Researcher: The target is a CD3324 family protein from uncultured Acetatifactor sp.

Target sequence: MPGGNGRKHKNAQDILPDRLLRELQRYVSGETLYIPSAEPKKPWGETSGARAYYKKRNAEIRESHQAGADAESLTELYHLSLDSIRKILR

Starting nanobody: QVQLQESGGGLVQPGGSLRLSCAASGTTLSKYATGWYRQAPGKERELVASIPRTGFTIYAESVEGRFTISRDNVKNTLYLQMNSLKPEDTAMYYCRDAVHGSWGQGTQVTVSS

Folding the sequences together gives this model.
């Protein structure tokens, strides 16, 4: 995921085929568009579901570190920056 | 004593498939995140795929869609299914868990026409 605060968006021109982009532009143009997940409808608390995942992931990282994992191994295995690992282990 | 032993490498043509295995003793692979790494000659070792204790598998961009990591908790064995192999995948492949610090001997994968 790019960026830290979510202001960075993917440019649809870089992702979608031209035909689909032009069709999309018939409905919305020059604006940021949220595209929901294609997964089945989730219970209320979809945002807390993502938060629960990150909390669980971070707890795993802390447990692994306590058991002897070094920060380098954790950055690799979880695809996180060293800064992110340091913040989790703080 | 933790020991991880890689196997399943070999010589294969481009577009071919291989399945790597990593048998573990002295540790339970489902306890910590585990993954496959590779090192090509003259390059740094890089993560190929990772399977956390819980949550989603993680893949290097260069192998996404072609490789699949899995774990058999009964056999305490980690696998890497490698499909659509390319010459760029030629490397020594290693398995490792988050806590185990030593690298094993690895298993050589060579993709050559």
């Amino acid at each position: 995921m790019p960026g830290g605060n979510g202001r960075k968006h993917k440019n649809a021109q870089d992702i979608l085929p031209d035909r689909l982009l032009r069709e999309l532009q018939r409905y919305v143009s020059g604006e940021t568009l949220y595209i929901p997940s294609a997964e089945p409808k989730k219970p209320w608390g979809e945002t807390s579901g993502a938060r629960a995942y990150y909390k669980k992931r971070n707890a795993e990282i802390r447990e692994s570190h306590q058991a002897g994992a070094d920060a380098e191994s954790l950055t690799e295995l979880y695809h996180l920056s060293l800064d992110s690992i340091r913040k989790i282990l703080r | 004593q933790v020991q991880l032993q890689e196997s399943g490498g070999g010589l294969v043509q481009p577009g071919g498939s291989l399945r790597l295995s990593c048998a573990a003793s002295g540790t339970t692979l489902s306890k910590y995140a585990t993954g496959w790494y590779r090192q090509a000659p003259g390059k740094e070792r890089e993560l190929v795929a990772s399977i956390p204790r819980t949550g989603f598998t993680i893949y290097a961009e260069s192998v996404e869609g072609r490789f699949t990591i899995s774990r058999d908790n009964v056999k305490n064995t980690l696998y890497l299914q490698m499909n659509s192999l390319k010459p760029e995948d030629t490397a020594m492949y290693y398995c490792r868990d988050a806590v185990h610090g030593s690298w094993g001997q690895g298993t050589q994968v060579t993709v050559s026409s």

Modeller: All structures and binding effects here come from computation rather than measurement.

Researcher: The binder's Y32 rests against target S64 and A67, and its P52 against target Y78. Is predicted binding up, down or flat after Y32L and P52I?

Modeller: Down, so the starting design stays. The variant has no reliable placement on the target. Leucine may cover that helical patch less well than an aromatic ring, but either replacement could be responsible.

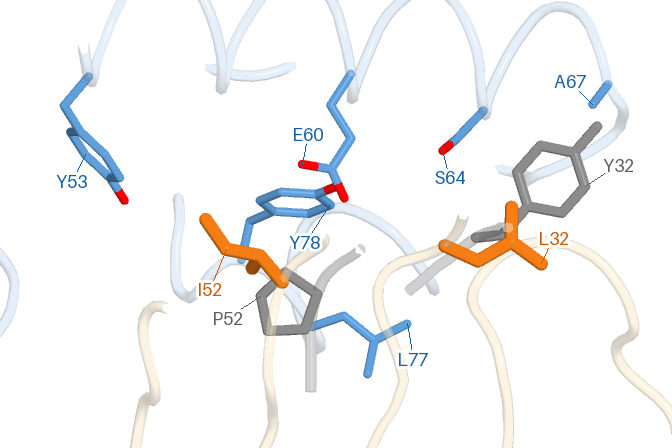
Binder replacements Y32L and P52I, with old side chains gray and new ones orange, and target Y53, E60, S64, A67, L77 and Y78 blue. Dashes in these pictures mark polar contacts in a single prediction; the text follows the consensus of the predictions, so the two can differ.

Researcher: Binder G35 grazes target L77, and binder G55 grazes target Y53. Assume G35L and G55A are introduced. Is binding predicted to drop?

Modeller: Yes, steeply, and no dependable complex emerges. Glycine fits tight spaces and allows unusual backbone angles, so added side chains may crowd the interface or strain the nanobody.

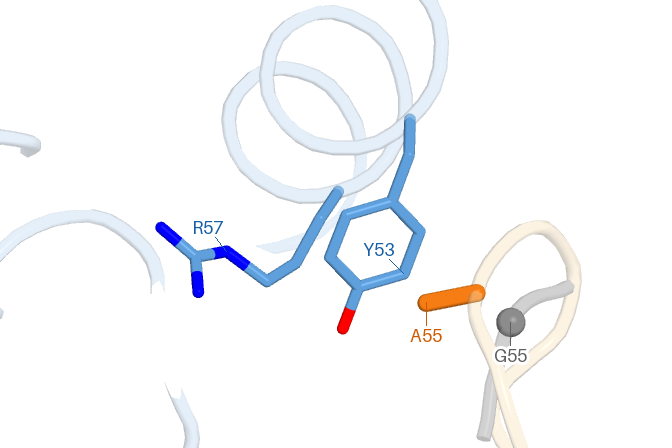
Binder replacement G55A with target Y53 and R57.

Researcher: Binder R53 lies against target E60, hydrogen-bonds to it through the backbone, and forms a salt bridge with target E63. Binder V99 touches target A67. What do R53K and V99M do to complex formation?

Modeller: It is predicted to be disfavoured, with the new contacts uncertain. Lysine keeps the charge but may miss arginine's geometry, and methionine may be too long for its site.

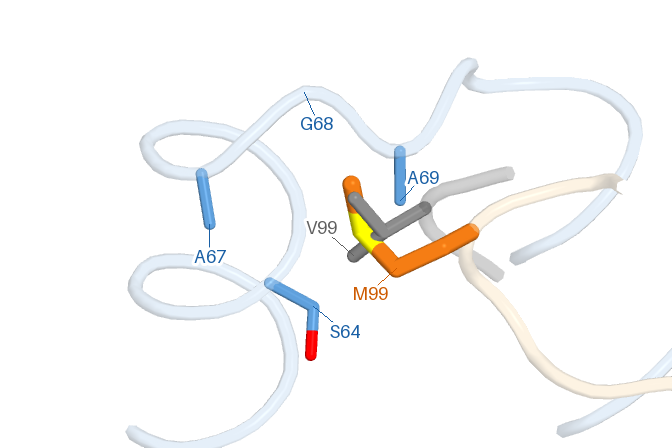
Binder replacement V99M with target S64, A67, G68 and A69.

Researcher: Back to binder Y32, on target S64 and A67, and binder P52, on target Y78. Is Y32W with P52E an improvement or a regression?

Modeller: A predicted improvement, and both replacements carry forward. W32 keeps the tyrosine's partners and also reaches target E63. E52 stays against target Y78 and adds packing and a hydrogen bond with target Y53. The broader ring and new bond plausibly outweigh the costs: E52 sits near the similarly negative target E60, and binder T54 loses its hydrogen bonding to that residue. Neither replacement can take the credit alone.

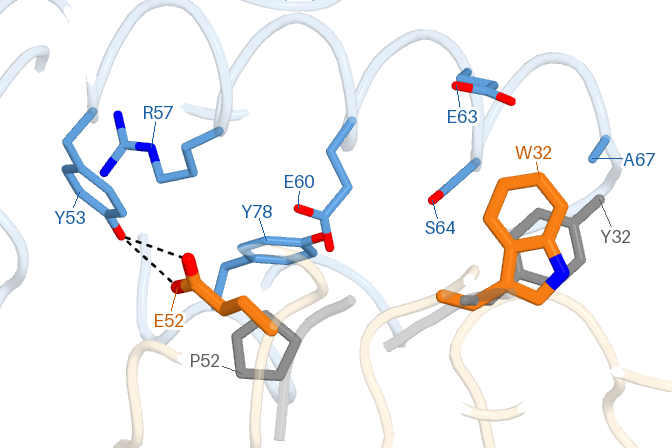
Binder replacements Y32W and P52E with target Y53, E60, E63, S64, A67 and Y78.

Researcher: Binder G35 skims target L77, while binder R96 hydrogen-bonds to target S73. Does G35V with R96Q improve on the best design so far?

Modeller: No, it is predicted to be a large step backward, without a trustworthy bound structure. Valine may crowd target L77, as leucine might have, and the shorter glutamine may fail to reach target S73.

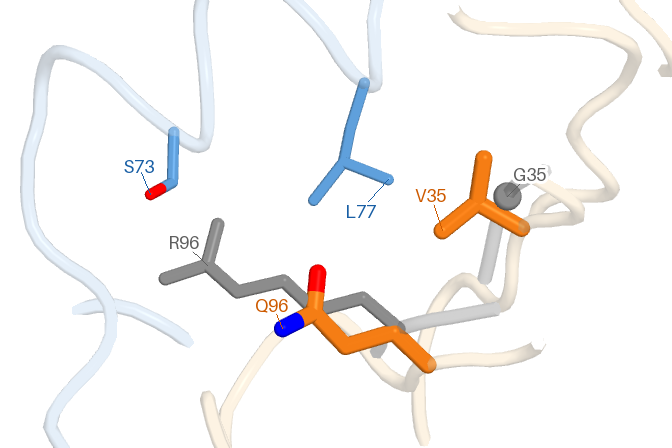
Binder replacements G35V and R96Q with target S73 and L77.

Researcher: Binder R53 contacts target E60 and pairs with target E63, and binder T54 now leans on target Y53. After R53N and T54L, is binding up, down or flat?

Modeller: Far down in the prediction. N53 keeps the packing and backbone hydrogen bond with target E60, while L54 touches target Y53 and K56. The salt bridge is gone, which suggests that positive charge matters beside these glutamates, though the leucine may also contribute.

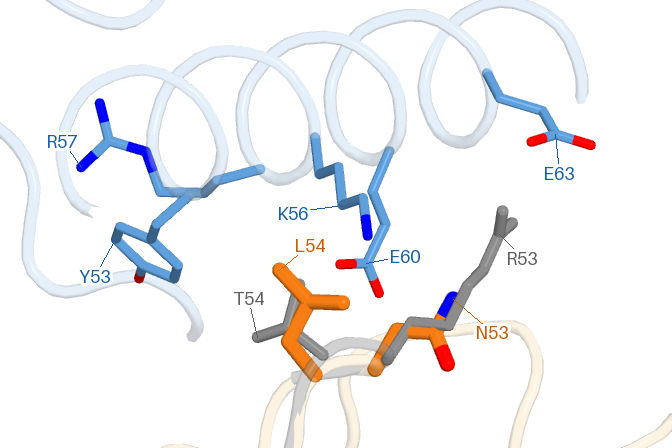
Binder replacements R53N and T54L with target Y53, K56, R57, E60 and E63.

Researcher: Binder F56 sits against target Y53, and binder V99 against target S64 and A67. Suppose they become F56R and V99A. Is binding expected to fall?

Modeller: Yes, it is expected to fall sharply. R56 still contacts target Y53 and adds a hydrogen bond to it, but brings positive charge near target R57. A99 only brushes target A67, G68 and A69. Repulsion and thinner packing could both matter.

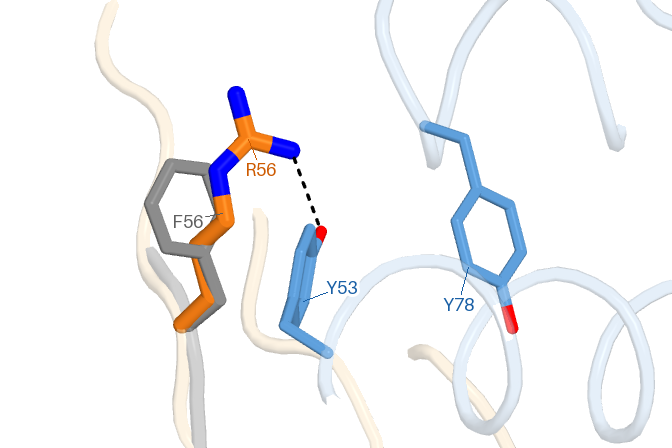
Binder replacement F56R with target Y53 and Y78.

Researcher: Binder G35 has only glancing contact with target L77, and binder Y59 has no consistent target partner. How do G35N and Y59F affect complex formation?

Modeller: It is predicted to be strongly disfavoured, and no binding arrangement is convincing. Polar and hydrophobic replacements of G35 have now both accompanied large losses, hinting at a lack of room, although each came with another change.

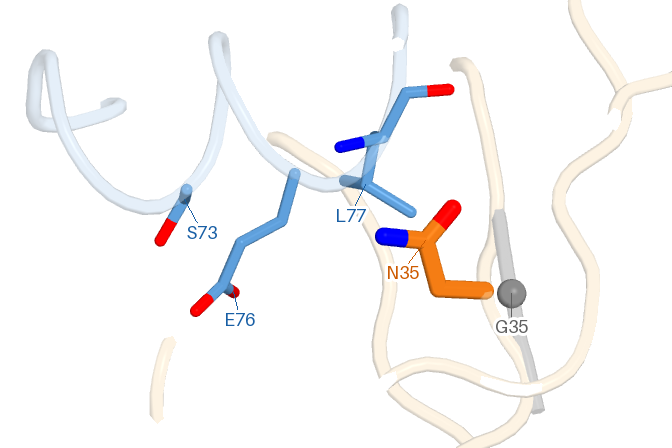
Binder replacement G35N, overlaid on the earlier design's pose, with target S73, E76 and L77.

Researcher: Binder T34 and D97 each just brush target L77. For binding, is T34P with D97E an improvement or a regression?

Modeller: A large predicted regression, with no settled placement. Such faint contacts do not explain it. Proline removes a backbone hydrogen-bond donor and might disturb the nanobody's own structure.

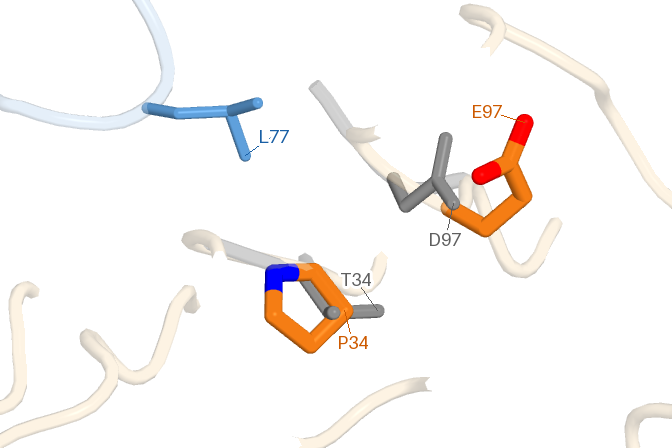
Binder replacements T34P and D97E, overlaid on the earlier design's pose, with target L77.

Researcher: Binder S50 touches target L77 and hydrogen-bonds to its backbone. Binder E52 bonds to target Y53 and lies against target Y53 and Y78, near E60. Is S50Y with E52D an improvement?

Modeller: No, modelled binding is far worse, and the new contacts cannot be assigned. Tyrosine is probably too large to sit where serine meets the target backbone. Shortening E52 may add to the loss.

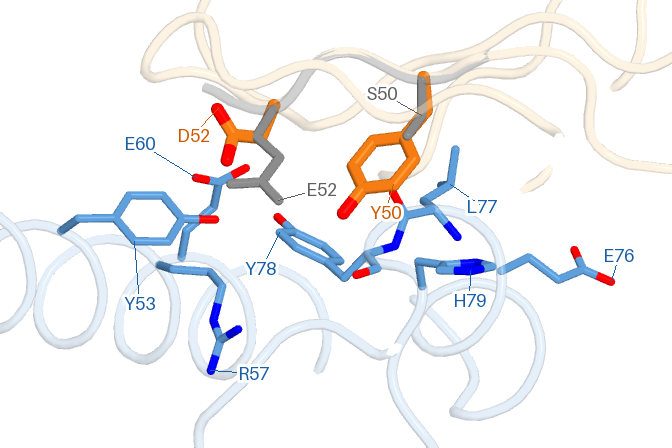
Binder replacements S50Y and E52D, overlaid on the earlier design's pose, with target Y53, E60, L77 and Y78.

Researcher: Binder Y59 makes no lasting target contact, while binder V99 covers target S64 and A67. Up, down or flat after Y59I and V99A?

Modeller: Predicted binding is far down, with no reliable complex. Both variants containing V99A fare badly, consistent with valine supplying useful packing. Y59 may also support the binder's fold.

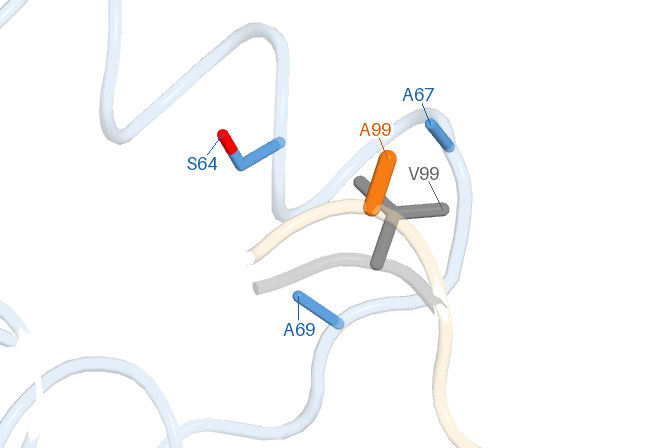
Binder replacement V99A with target S64, A67 and A69.

Researcher: Binder T54 rests on target Y53, and binder I58 on target Y78 and H79. Assume T54S and I58N are introduced. Is binding predicted to drop?

Modeller: No, it is predicted to rise, making this the best design so far. N58 hydrogen-bonds to the backbone of target L77 and still touches target H79, while S54 only grazes target Y53 and E60. Binder L47 gains contact with target E76. Binder E52 loses its packing against target Y53, and binder R53 its backbone bond to target E60. An amide may suit the target's backbone here better than a hydrocarbon, though the serine's share cannot be separated.

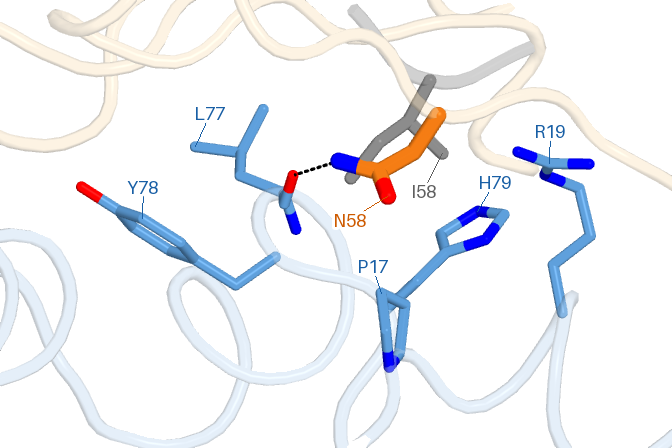
Binder replacement I58N with target P17, R19, L77, Y78 and H79.

Researcher: Binder E52 bonds to target Y53 and touches Y78, close to E60. Binder N58 bonds to target L77 and touches H79. What is the forecast for complex formation with E52P and N58G?

Modeller: It is predicted to be strongly disfavoured. P52 retains only target Y78, and G58 scarcely reaches target H79. Binder S50 gains a hydrogen bond to target H79, and binder S54 gains contact with target K56 and a backbone bond to target E60. These apparently cannot make up for the bonds that E52 and N58 supplied.

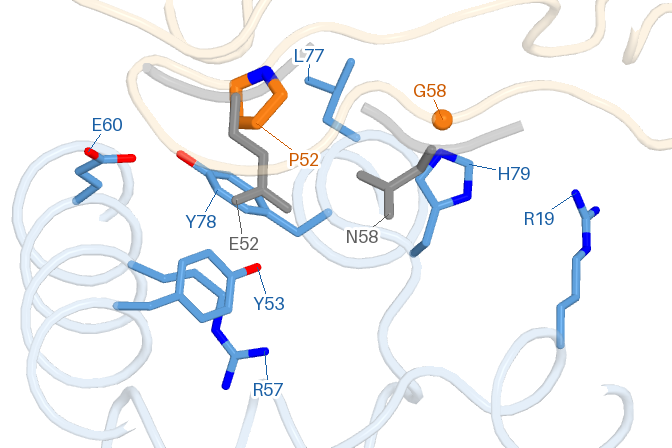
Binder replacements E52P and N58G with target Y53, E60, L77, Y78 and H79.

Researcher: Binder A33 nestles against target L77 and Y78, and binder F56 against target Y53. Is A33R with F56I an improvement or a regression?

Modeller: A severe regression in computed binding, leaving the placement unresolved. A long, charged arginine probably fits poorly against that hydrophobic patch, and isoleucine gives up an aromatic ring beside the target's Y53.

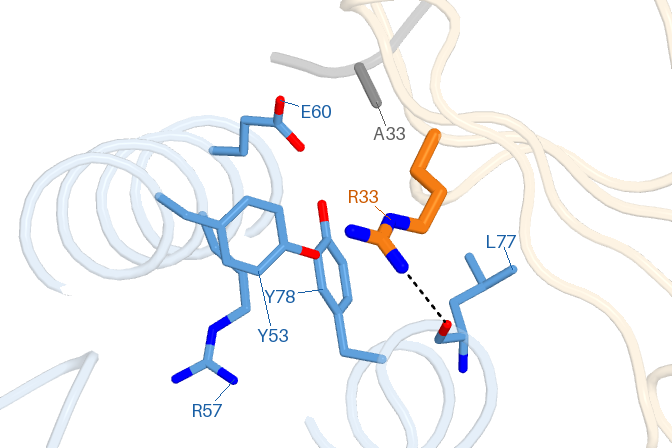
Binder replacement A33R with target Y53, R57, E60, L77 and Y78.

Researcher: Binder E52 hydrogen-bonds to target Y53, which binder F56 also touches. Does E52D with F56S improve on the best design so far?

Modeller: No, it is a predicted step backward. D52 keeps that bond, the contact with target Y78 and the proximity to target E60. S56 still touches target Y53. Binder R53 regains its backbone bond to target E60, but binder N58 loses its bond to target L77. That loss and serine's smaller surface may explain the decline.

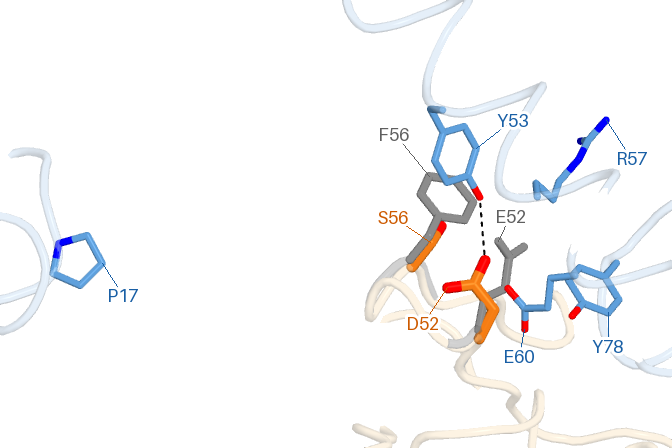
Binder replacements E52D and F56S with target Y53, R57, E60 and Y78.

Researcher: Binder T34 skims target L77, while binder S50 lies against it and bonds to its backbone. Is binding up, down or flat after T34Y and S50L?

Modeller: Predicted to be far down, with no credible bound arrangement. Leucine lacks serine's hydroxyl and, like tyrosine at that position, may be too bulky. T34Y could also disturb the fold.

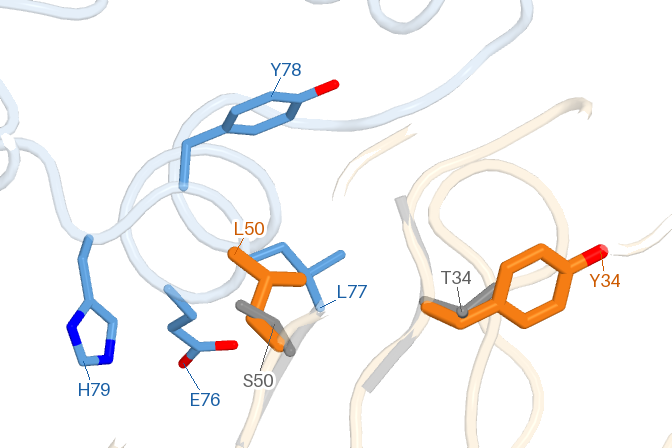
Binder replacements T34Y and S50L, overlaid on the earlier design's pose, with target E76, L77, Y78 and H79.

Researcher: Which design comes out best overall?

Modeller: The one carrying Y32W, P52E, T54S and I58N. Its predicted binding is far better than the starting design's, and its interface is modelled with moderate confidence.

Final sequence: QVQLQESGGGLVQPGGSLRLSCAASGTTLSKWATGWYRQAPGKERELVASIERSGFTNYAESVEGRFTISRDNVKNTLYLQMNSLKPEDTAMYYCRDAVHGSWGQGTQVTVSS

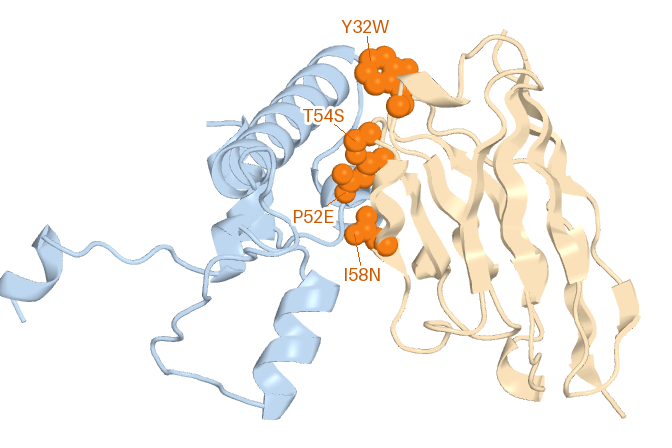
The whole final complex, with the target pale blue, the binder pale orange and side chains that differ from the start as orange spheres.

Researcher: What does this target want from a binder?

Modeller: Replacements came in pairs, so individual preferences are inferences. Around target L77 and Y78, the predictions favour small binder residues at A33 and G35, with compact polar S50 and N58 bonding to the target backbone. Nearby, binder Y37 and L47 meet target E76, and binder R96 bonds to target S73.

Along the target helix spanning E60 to A67, they favour the binder's broad aromatic W32, hydrophobic V99 and positively charged R53. Target Y53 appears best served by a hydrogen-bonding partner at binder position 52 and an aromatic ring at 56.

They argue against bulk at binder positions 33, 35 and 50, proline or tyrosine at 34, and positive charge at 56. They also discourage trimming V99, giving up the salt bridge from R53, or assuming that binder Y59 is free to change because it lacks a target contact.